# Substitutions in a minibinder against a Streptomyces CdiI immunity protein domain

The target is a CdiI immunity protein domain-containing protein from an unclassified Streptomyces, possibly just one domain of it: MTEEILNVAEFDFGITRLASEFHQDWRNYARTSEGLVHTWISELGELRAKKVSLLLEDAQRMLRSELSADSLGTLWNACVPWVWPAGLFGRDGREWLLQVSDIARSWLAENSGSELDVIPACQHDPLPAPVRQWIDKTASAGGLIQQGVSDSEFLAAWDEIADNVCPELALRITVRSLLNSAHPVPGYIYGELERQGAAYGYGEFLVAAMEHLIDDEVTESQGREY

The starting design is an 86-residue minibinder: MSKKKKKKKKKLPYEPFKAIEVFNAAIKKMKRLMKKVSEENRQIILSNINSLVKHKFKVKKNPEEYDGPSFEKVMKKFKKIEEKLA

Predicted starting complex, target first:
Amino acid sequence: MTEEILNVAEFDFGITRLASEFHQDWRNYARTSEGLVHTWISELGELRAKKVSLLLEDAQRMLRSELSADSLGTLWNACVPWVWPAGLFGRDGREWLLQVSDIARSWLAENSGSELDVIPACQHDPLPAPVRQWIDKTASAGGLIQQGVSDSEFLAAWDEIADNVCPELALRITVRSLLNSAHPVPGYIYGELERQGAAYGYGEFLVAAMEHLIDDEVTESQGREY
Amino acid sequence: MSKKKKKKKKKLPYEPFKAIEVFNAAIKKMKRLMKKVSEENRQIILSNINSLVKHKFKVKKNPEEYDGPSFEKVMKKFKKIEEKLA
Repeated sequence: MTEEILNVAEFDFGITRLASEFHQDWRNYARTSEGLVHTWISELGELRAKKVSLLLEDAQRMLRSELSADSLGTLWNACVPWVWPAGLFGRDGREWLLQVSDIARSWLAENSGSELDVIPACQHDPLPAPVRQWIDKTASAGGLIQQGVSDSEFLAAWDEIADNVCPELALRITVRSLLNSAHPVPGYIYGELERQGAAYGYGEFLVAAMEHLIDDEVTESQGREY
Repeated sequence: MSKKKKKKKKKLPYEPFKAIEVFNAAIKKMKRLMKKVSEENRQIILSNINSLVKHKFKVKKNPEEYDGPSFEKVMKKFKKIEEKLA
């Protein structure tokens, strides 16, 4: 009965992980978007209370930021794998995040007795400059983010998260958005993301989820064949 | 209770290393197909890529808990998508 290396961040978590559940078949699991949030919480298994608290933290940090409802919606739409038919379910991004926050808060109040109004300050180190430079250059060239989401609106909202809200959240938004766009990632950028993820306490699979996007893998493989 | 470090490498009903190779190959096929399809179908392919990656990592994390029916189900869905959209 030992072990445990119980790392809540072994895979994606929080708002980015919730967004990933809205894939093309999500309506097989719930009739409404709120229903899917409830279903997802019911299925979290180990560390459920901590995972729900991390969802609440993400939502509250975004809601308390300087971001407009449109910018919040842009970040959410970059993170969902299926924007159709209406990424935000008839709401703007603030209304949706308020609903998510209310569901998480209510669940915590009923199931853990946790203090719901205490969101710890984000104390993570800034993202590495190469990552910031690559995101800026790539969004400016277009095609960083999936179709249906503006690269320039994404970059503006992402910068606010990275600079003033939580750079750890910005890293997860980066990973999730790249998974949805399938934009190639240079090996040196992947390395920076992996290293920074480790410094943030991520486990083995959060950043590794995008290994298949590494642009240098084919070139590196051809070079090593020799 | 004895040493827990090597107890999980005993016989499994499938070969984890080969399953990972199959997932990697399927992911590469889906990436190539993605360039040939409409935007709506592109998102279907991306959802399948993400599923393949998730299952690959379930095998890497704990091969003893991943089972043959799950492997077959994932690969059946992959082949349906490939046939439909190729």

The target site combines exposed hydrophobic residues (Phe11, Pro81, Trp82, Phe205, Ala208, Ala209) with polar ones (Gln24, Asn180, His212) and charged ones (Glu10, Arg17, Glu211), spread over loops and helices. Every structure and binding change described here is a computational prediction, not an observation.

Each mutant is built on the current lead, meaning the best design so far. Initially that is the starting design, which has no reliable bound pose.

## Val53 to Leu

The predicted effect of Val53 to Leu is weaker binding than the current lead. It enlarges a hydrophobic side chain in the binder's second helix, but neither version docks convincingly, so contacts cannot explain the drop.

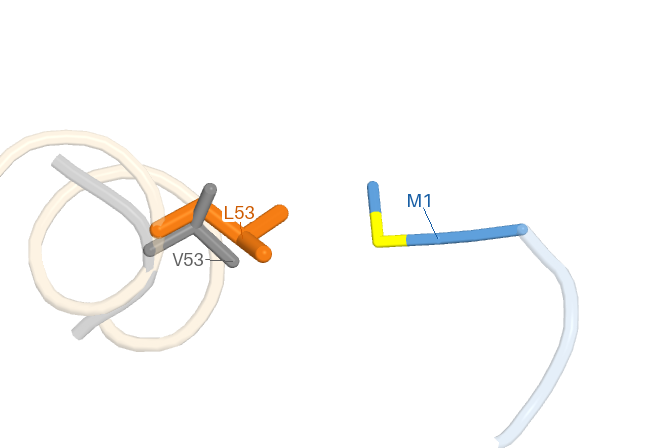
Val53 to Leu near target Met1, with the old binder laid onto the new pose, the old side chain gray, the new one orange and the target blue. In every panel, a dashed line is a polar contact in that particular model; some don't hold up in repeat predictions, and the text doesn't count them.

## Lys4 to Asn and Lys61 to Trp

Lys4 to Asn with Lys61 to Trp gives a binder expected to be poorer than the current lead. The binder gives up positive charges in a loop and in helix 2, and its placement stays uncertain.

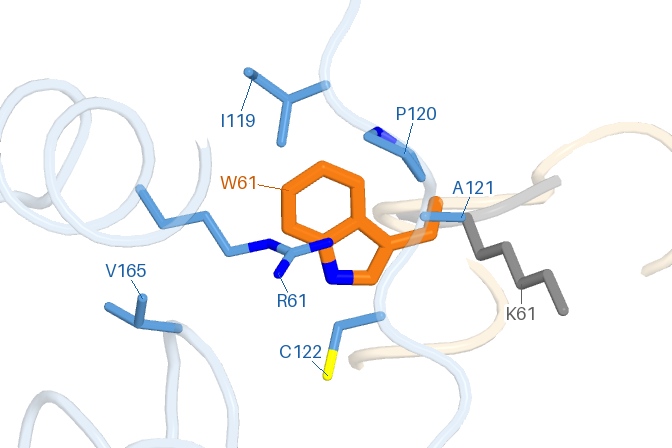
Lys61 to Trp, with the old binder laid onto the new pose, near target Arg61, Ile119, Pro120 and Val165.

## Arg42 to Gln and Phe57 to Trp

The mutant carrying Arg42 to Gln and Phe57 to Trp is modelled as a compromised binder. Helix 2 loses a charge and gains a larger aromatic side chain, with no dependable interface to interpret.

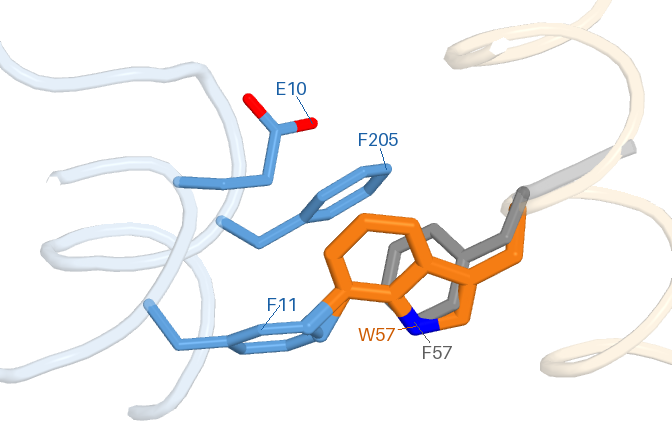
Phe57 to Trp, with the old binder laid onto the new pose, beside target Glu10, Phe11 and Phe205.

## Gln43 to Thr and Asn50 to Ala

Gln43 to Thr plus Asn50 to Ala is predicted to underperform the current lead. Both shorten polar side chains on helix 2, but without a trustworthy pose the cause remains open.

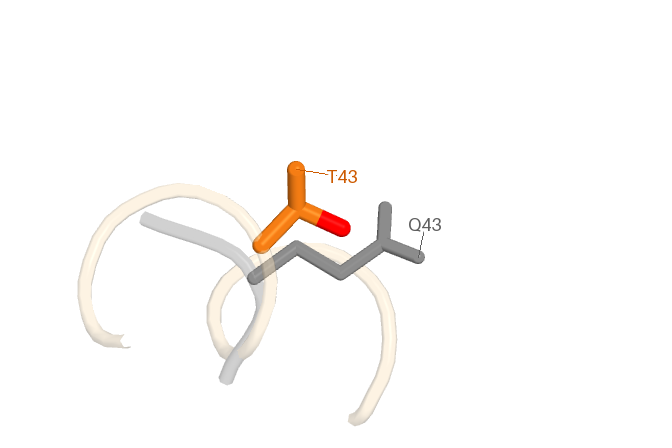
Gln43 to Thr, with the old binder laid onto the new pose and no target residue near enough to draw.

## Gln43 to Leu and Lys61 to Arg

In this screen, Gln43 to Leu with Lys61 to Arg is predicted to weaken binding. On helix 2, the first replaces an amide with hydrocarbon and the second keeps the positive charge. The binder still finds no definite position.

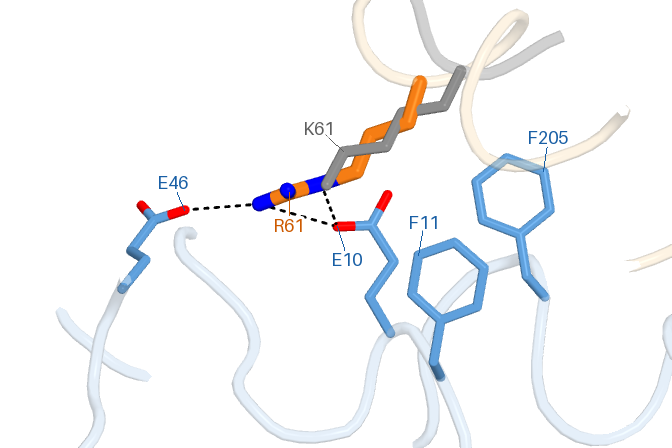
Lys61 to Arg with target Glu10, Phe11, Glu46 and Phe205.

## Phe57 to Met

Judged against the current lead, Phe57 to Met reduces computed binding. A rigid ring on helix 2 becomes a flexible thioether, and docking is again too uncertain to say why that hurts. The starting design remains the lead.

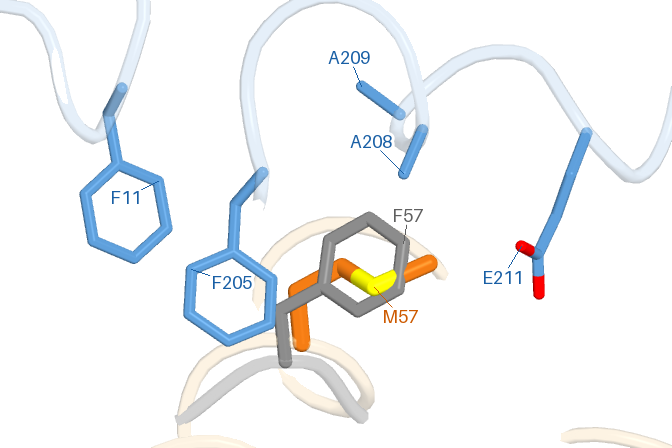
Phe57 to Met with target Phe11, Phe205, Ala208 and Ala209.

## Ser47 to Asn

Ser47 to Asn gives a binder expected to be far better than the current lead. There is now a well-defined pose, with helix 2 against the target. Binder Asn47 hydrogen-bonds to target Gln24 and to the backbone of target Pro81, and also rests against that proline.

Asparagine reaches farther than serine, and its amide offers separate donor and acceptor groups. That plausibly lets it bridge the two target loop residues and fix the helix in place. This mutant becomes the current lead.

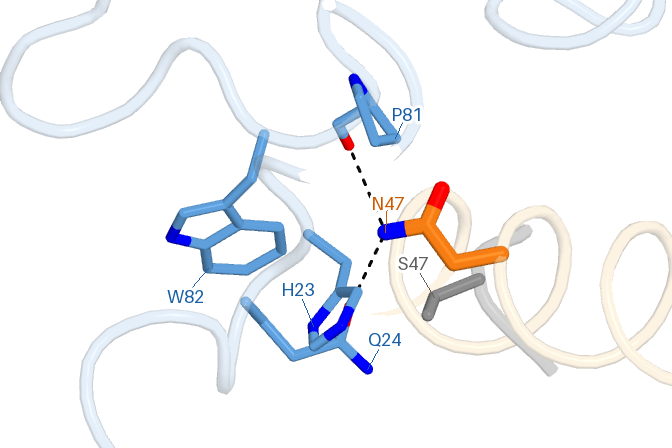
Ser47 to Asn among target His23, Gln24, Pro81 and Trp82.

## Glu39 to Asp and Lys60 to Tyr

With Glu39 to Asp and Lys60 to Tyr, the binder is modelled as severely compromised. In the lead, these helix 2 residues lie against target Gln147 and Phe205, respectively, whereas the mutant has no reliable pose. The shorter Asp may fall out of reach or the Tyr ring may fit badly, but the two effects cannot be separated.

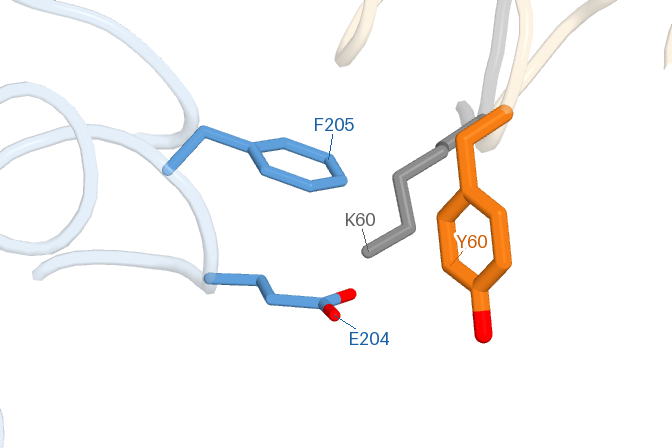
Lys60 to Tyr, laid onto the earlier design's pose, beside target Glu204 and Phe205.

## Asn47 to Arg and Lys77 to Met

Asn47 to Arg plus Lys77 to Met falls far behind the current lead in predicted binding. This removes both the amide bridging target Gln24 and Pro81 and the helix 3 charge that pairs with target Asp25. The defined pose disappears. Arginine is probably too long to stand in for Asn47, though this pair does not isolate it.

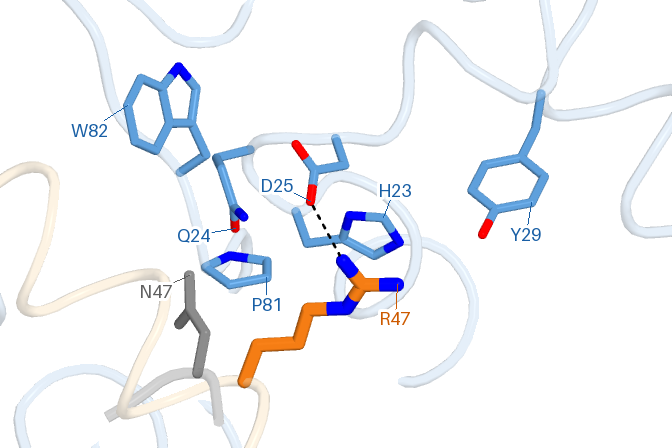
Asn47 to Arg with target Gln24, Asp25, Tyr29, Pro81 and Trp82.

## Asn47 to Gln and Lys58 to Gln

Asn47 to Gln with Lys58 to Gln is predicted to weaken binding sharply. Binder Gln47 leaves target Pro81, instead touching His23 and hydrogen-bonding to the Gln24 backbone. Binder position 58 only grazes target Phe11 either way.

Elsewhere, binder Gln43 loses its hydrogen bonds to the target backbone at Pro81 and Asn180, and the Lys77 salt bridge goes, while binder Val53 gains contact with target His212. The extra methylene at 47 may shift the helix enough to disrupt the neighbouring polar contacts.

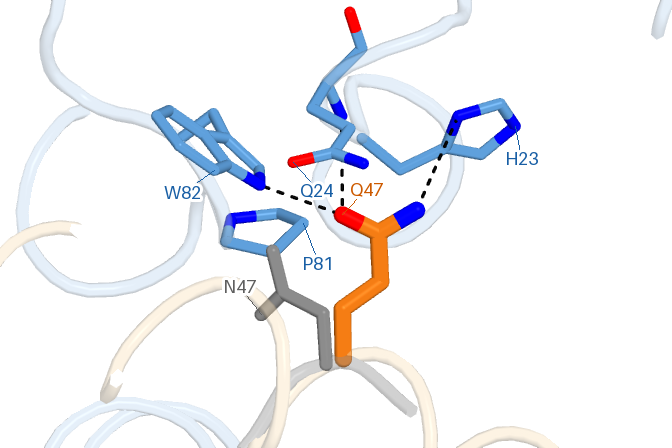
Asn47 to Gln with target His23, Gln24, Pro81 and Trp82.

## Phe57 to Met, with Asn47 present

The computed effect of Phe57 to Met on the current lead is a large reduction in binding. Binder Phe57 sits against target Phe11, Phe205 and Ala208. Methionine keeps the latter two and adds Ala209, but loses Phe11.

Binder Lys60 also comes off target Phe205 and Lys77 off Asp25, although Val53 again meets target His212. A slender, flexible chain seems to fill the space between the target's aromatic rings less well.

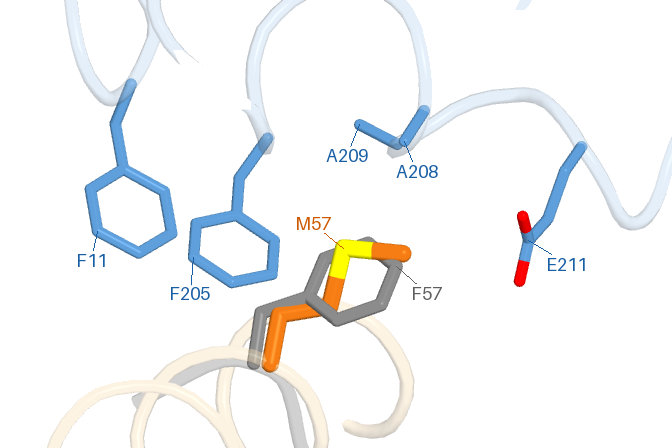
Phe57 to Met among target Phe11, Phe205, Ala208, Ala209 and Glu211.

## Pro13 to Ala and Phe57 to Leu

Pro13 to Ala with Phe57 to Leu gives a binder expected to be about on par with the current lead. Binder position 13 lies in a loop and makes no consistent target contact. Leu57 retains target Phe11, Phe205 and Ala208 and adds Ala209, suggesting that a branched aliphatic group can cover this patch.

Binder Asn50 gains a hydrogen bond to target His212, Val53 touches the same histidine, and binder Lys56 forms a salt bridge with target Glu211 while the Lys77 bridge is lost. With no net gain, neither substitution is kept.

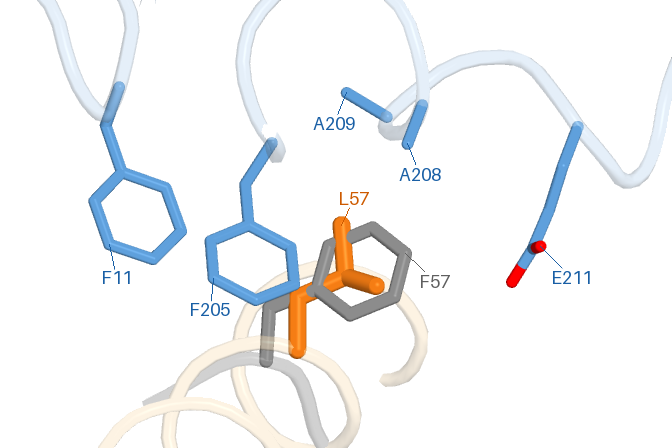
Phe57 to Leu among target Phe11, Phe205, Ala208, Ala209 and Glu211.

## Phe57 to Leu and Lys61 to Arg

The mutant carrying Phe57 to Leu and Lys61 to Arg is modelled as a much weaker binder. In the lead, binder Lys61 lies along target Glu10 and Phe205, a helical turn from Phe57. The mutant no longer docks reliably. Since Leu57 is tolerated alongside Ala13, suspicion falls on the bulkier head of Arg61, alone or in combination with Leu57.

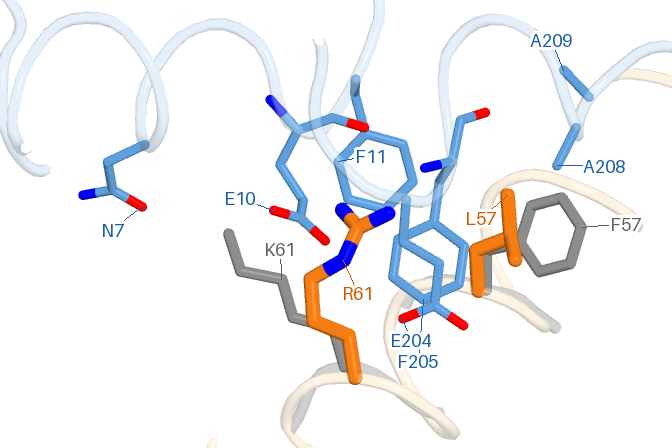
Phe57 to Leu and Lys61 to Arg, laid onto the earlier design's pose, near target Glu10, Phe11, Phe205 and Ala208.

## Leu46 to Tyr and Phe57 to Arg

Leu46 to Tyr plus Phe57 to Arg is predicted to underperform the current lead by a wide margin. Binder Leu46 touches target Ala182 in the lead, and Phe57 covers the hydrophobic patch, but no clear pose survives the changes. Putting a charge in that patch is probably costly, and tyrosine may also crowd Ala182.

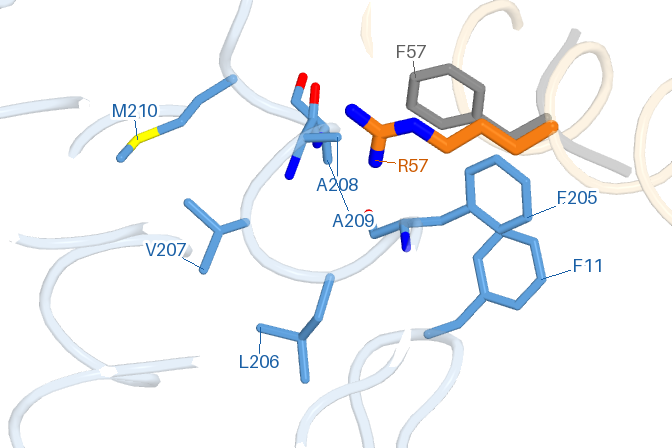
Phe57 to Arg, laid onto the earlier design's pose, with target Phe11, Phe205, Ala208 and Ala209.

## Arg42 to Asp and Asn47 to Gln

In this screen, Arg42 to Asp with Asn47 to Gln is predicted to weaken binding greatly. In the lead, binder Arg42 hydrogen-bonds to the backbone of target Ser181, which a short, negative aspartate is unlikely to reproduce. The amide bridging target Gln24 and Pro81 is also lengthened again. Placement becomes uncertain, and either change could be responsible.

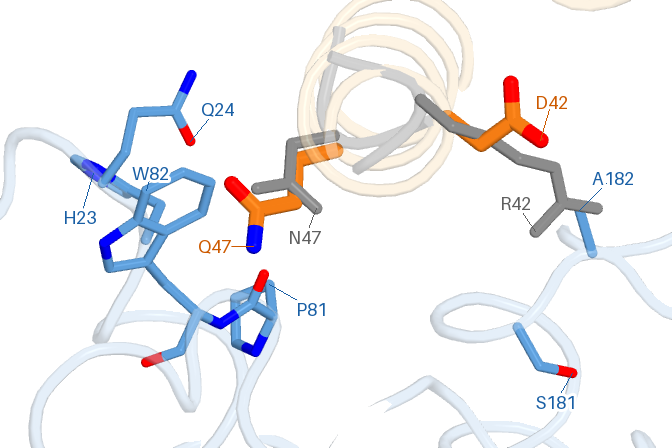
Arg42 to Asp and Asn47 to Gln, laid onto the earlier design's pose, with target Gln24, Pro81, Trp82 and Ser181.

## Asn47 to Glu

Judged against the current lead, Asn47 to Glu causes a large drop in computed binding. Binder Glu47 touches target His23, Gln24 and Pro81 and hydrogen-bonds to the Gln24 backbone, but the bond to the Pro81 backbone is gone. Binder Gln43 again loses its bonds to target Pro81 and Asn180, and a new salt bridge from binder Lys61 to target Glu10 does not compensate.

This single substitution isolates position 47. The likely problems are glutamate's extra length and the inability of its carboxylate to donate a hydrogen bond.

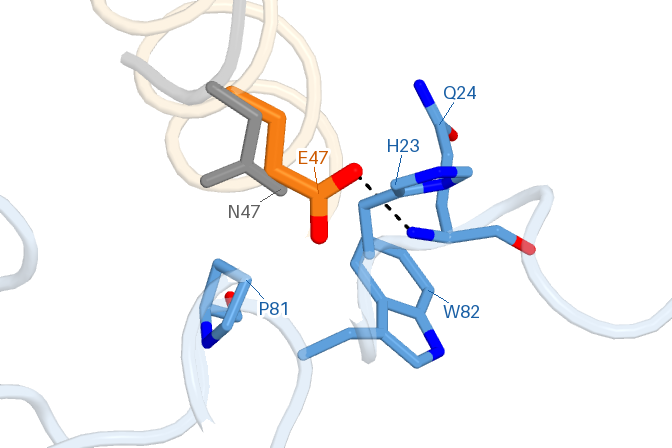
Asn47 to Glu with target His23, Gln24, Pro81 and Trp82.

## Leu46 to Ile and Glu65 to Ser

Leu46 to Ile with Glu65 to Ser gives a binder expected to be better than the current lead. On helix 2, Ile46 keeps the contact with target Ala182 and adds Asn180. Binder loop position 65 has no lasting target contact before or after, and the Lys77 salt bridge is lost.

Isoleucine branches closer to the backbone, which may suit this surface, although an indirect contribution from Ser65 cannot be excluded. Both substitutions are kept.

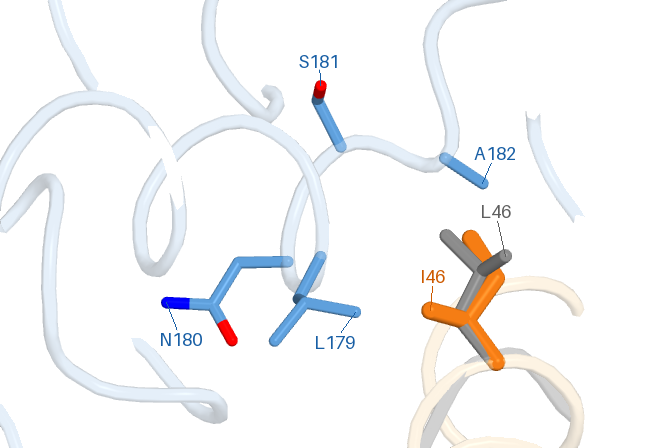
Leu46 to Ile against target Leu179, Asn180, Ser181 and Ala182.

## The final design and what the target wants

The best design overall carries Leu46 to Ile, Ser47 to Asn and Glu65 to Ser, and is predicted to bind far better than the start, with a well-defined interface: MSKKKKKKKKKLPYEPFKAIEVFNAAIKKMKRLMKKVSEENRQIIINNINSLVKHKFKVKKNPESYDGPSFEKVMKKFKKIEEKLA

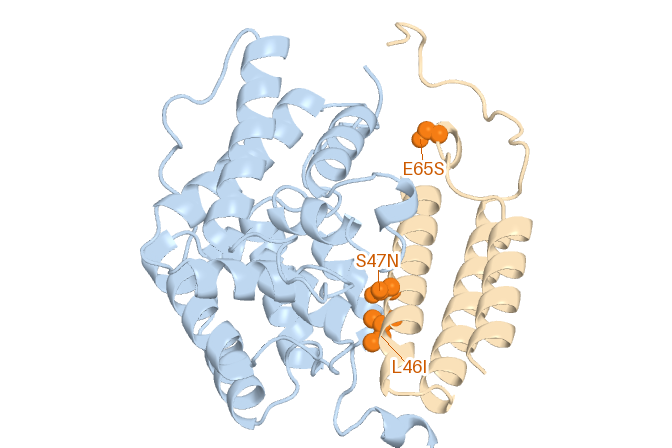
The final complex, with the target pale blue, the binder pale orange and the side chains that differ from the start as orange spheres.

The predictions favor an interface carried by binder helix 2, with a precise polar anchor. Asn47 links target Gln24 and Pro81, while binder Gln43 bonds to the target backbone at Pro81 and Asn180, and Asn50 does so at Leu179. Branched hydrophobic residues surround them: binder Ile44 on target Trp82, Ile46 on Asn180 and Ala182, Ile49 on His212 and Val53 on Ala209. From helix 1, Lys31 bonds to the backbone of target His212.

Farther along, they favor a hydrophobic residue at binder position 57 that reaches both target Phe11 and Phe205. Phe does this, as does Leu in one combination. Binder Lys60 and Lys61 flank it, both lying against target Phe205.

The predictions argue against longer side chains at 47 and Met at 57. Arg57, Tyr60 and Arg61 also look unfavorable, though they appear only in paired substitutions. The salt bridge from binder Lys77 to target Asp25 seems dispensable. Binder Lys54 and Lys58 remain close to the like charge of target Arg17, and no mutant isolates whether relieving that would help.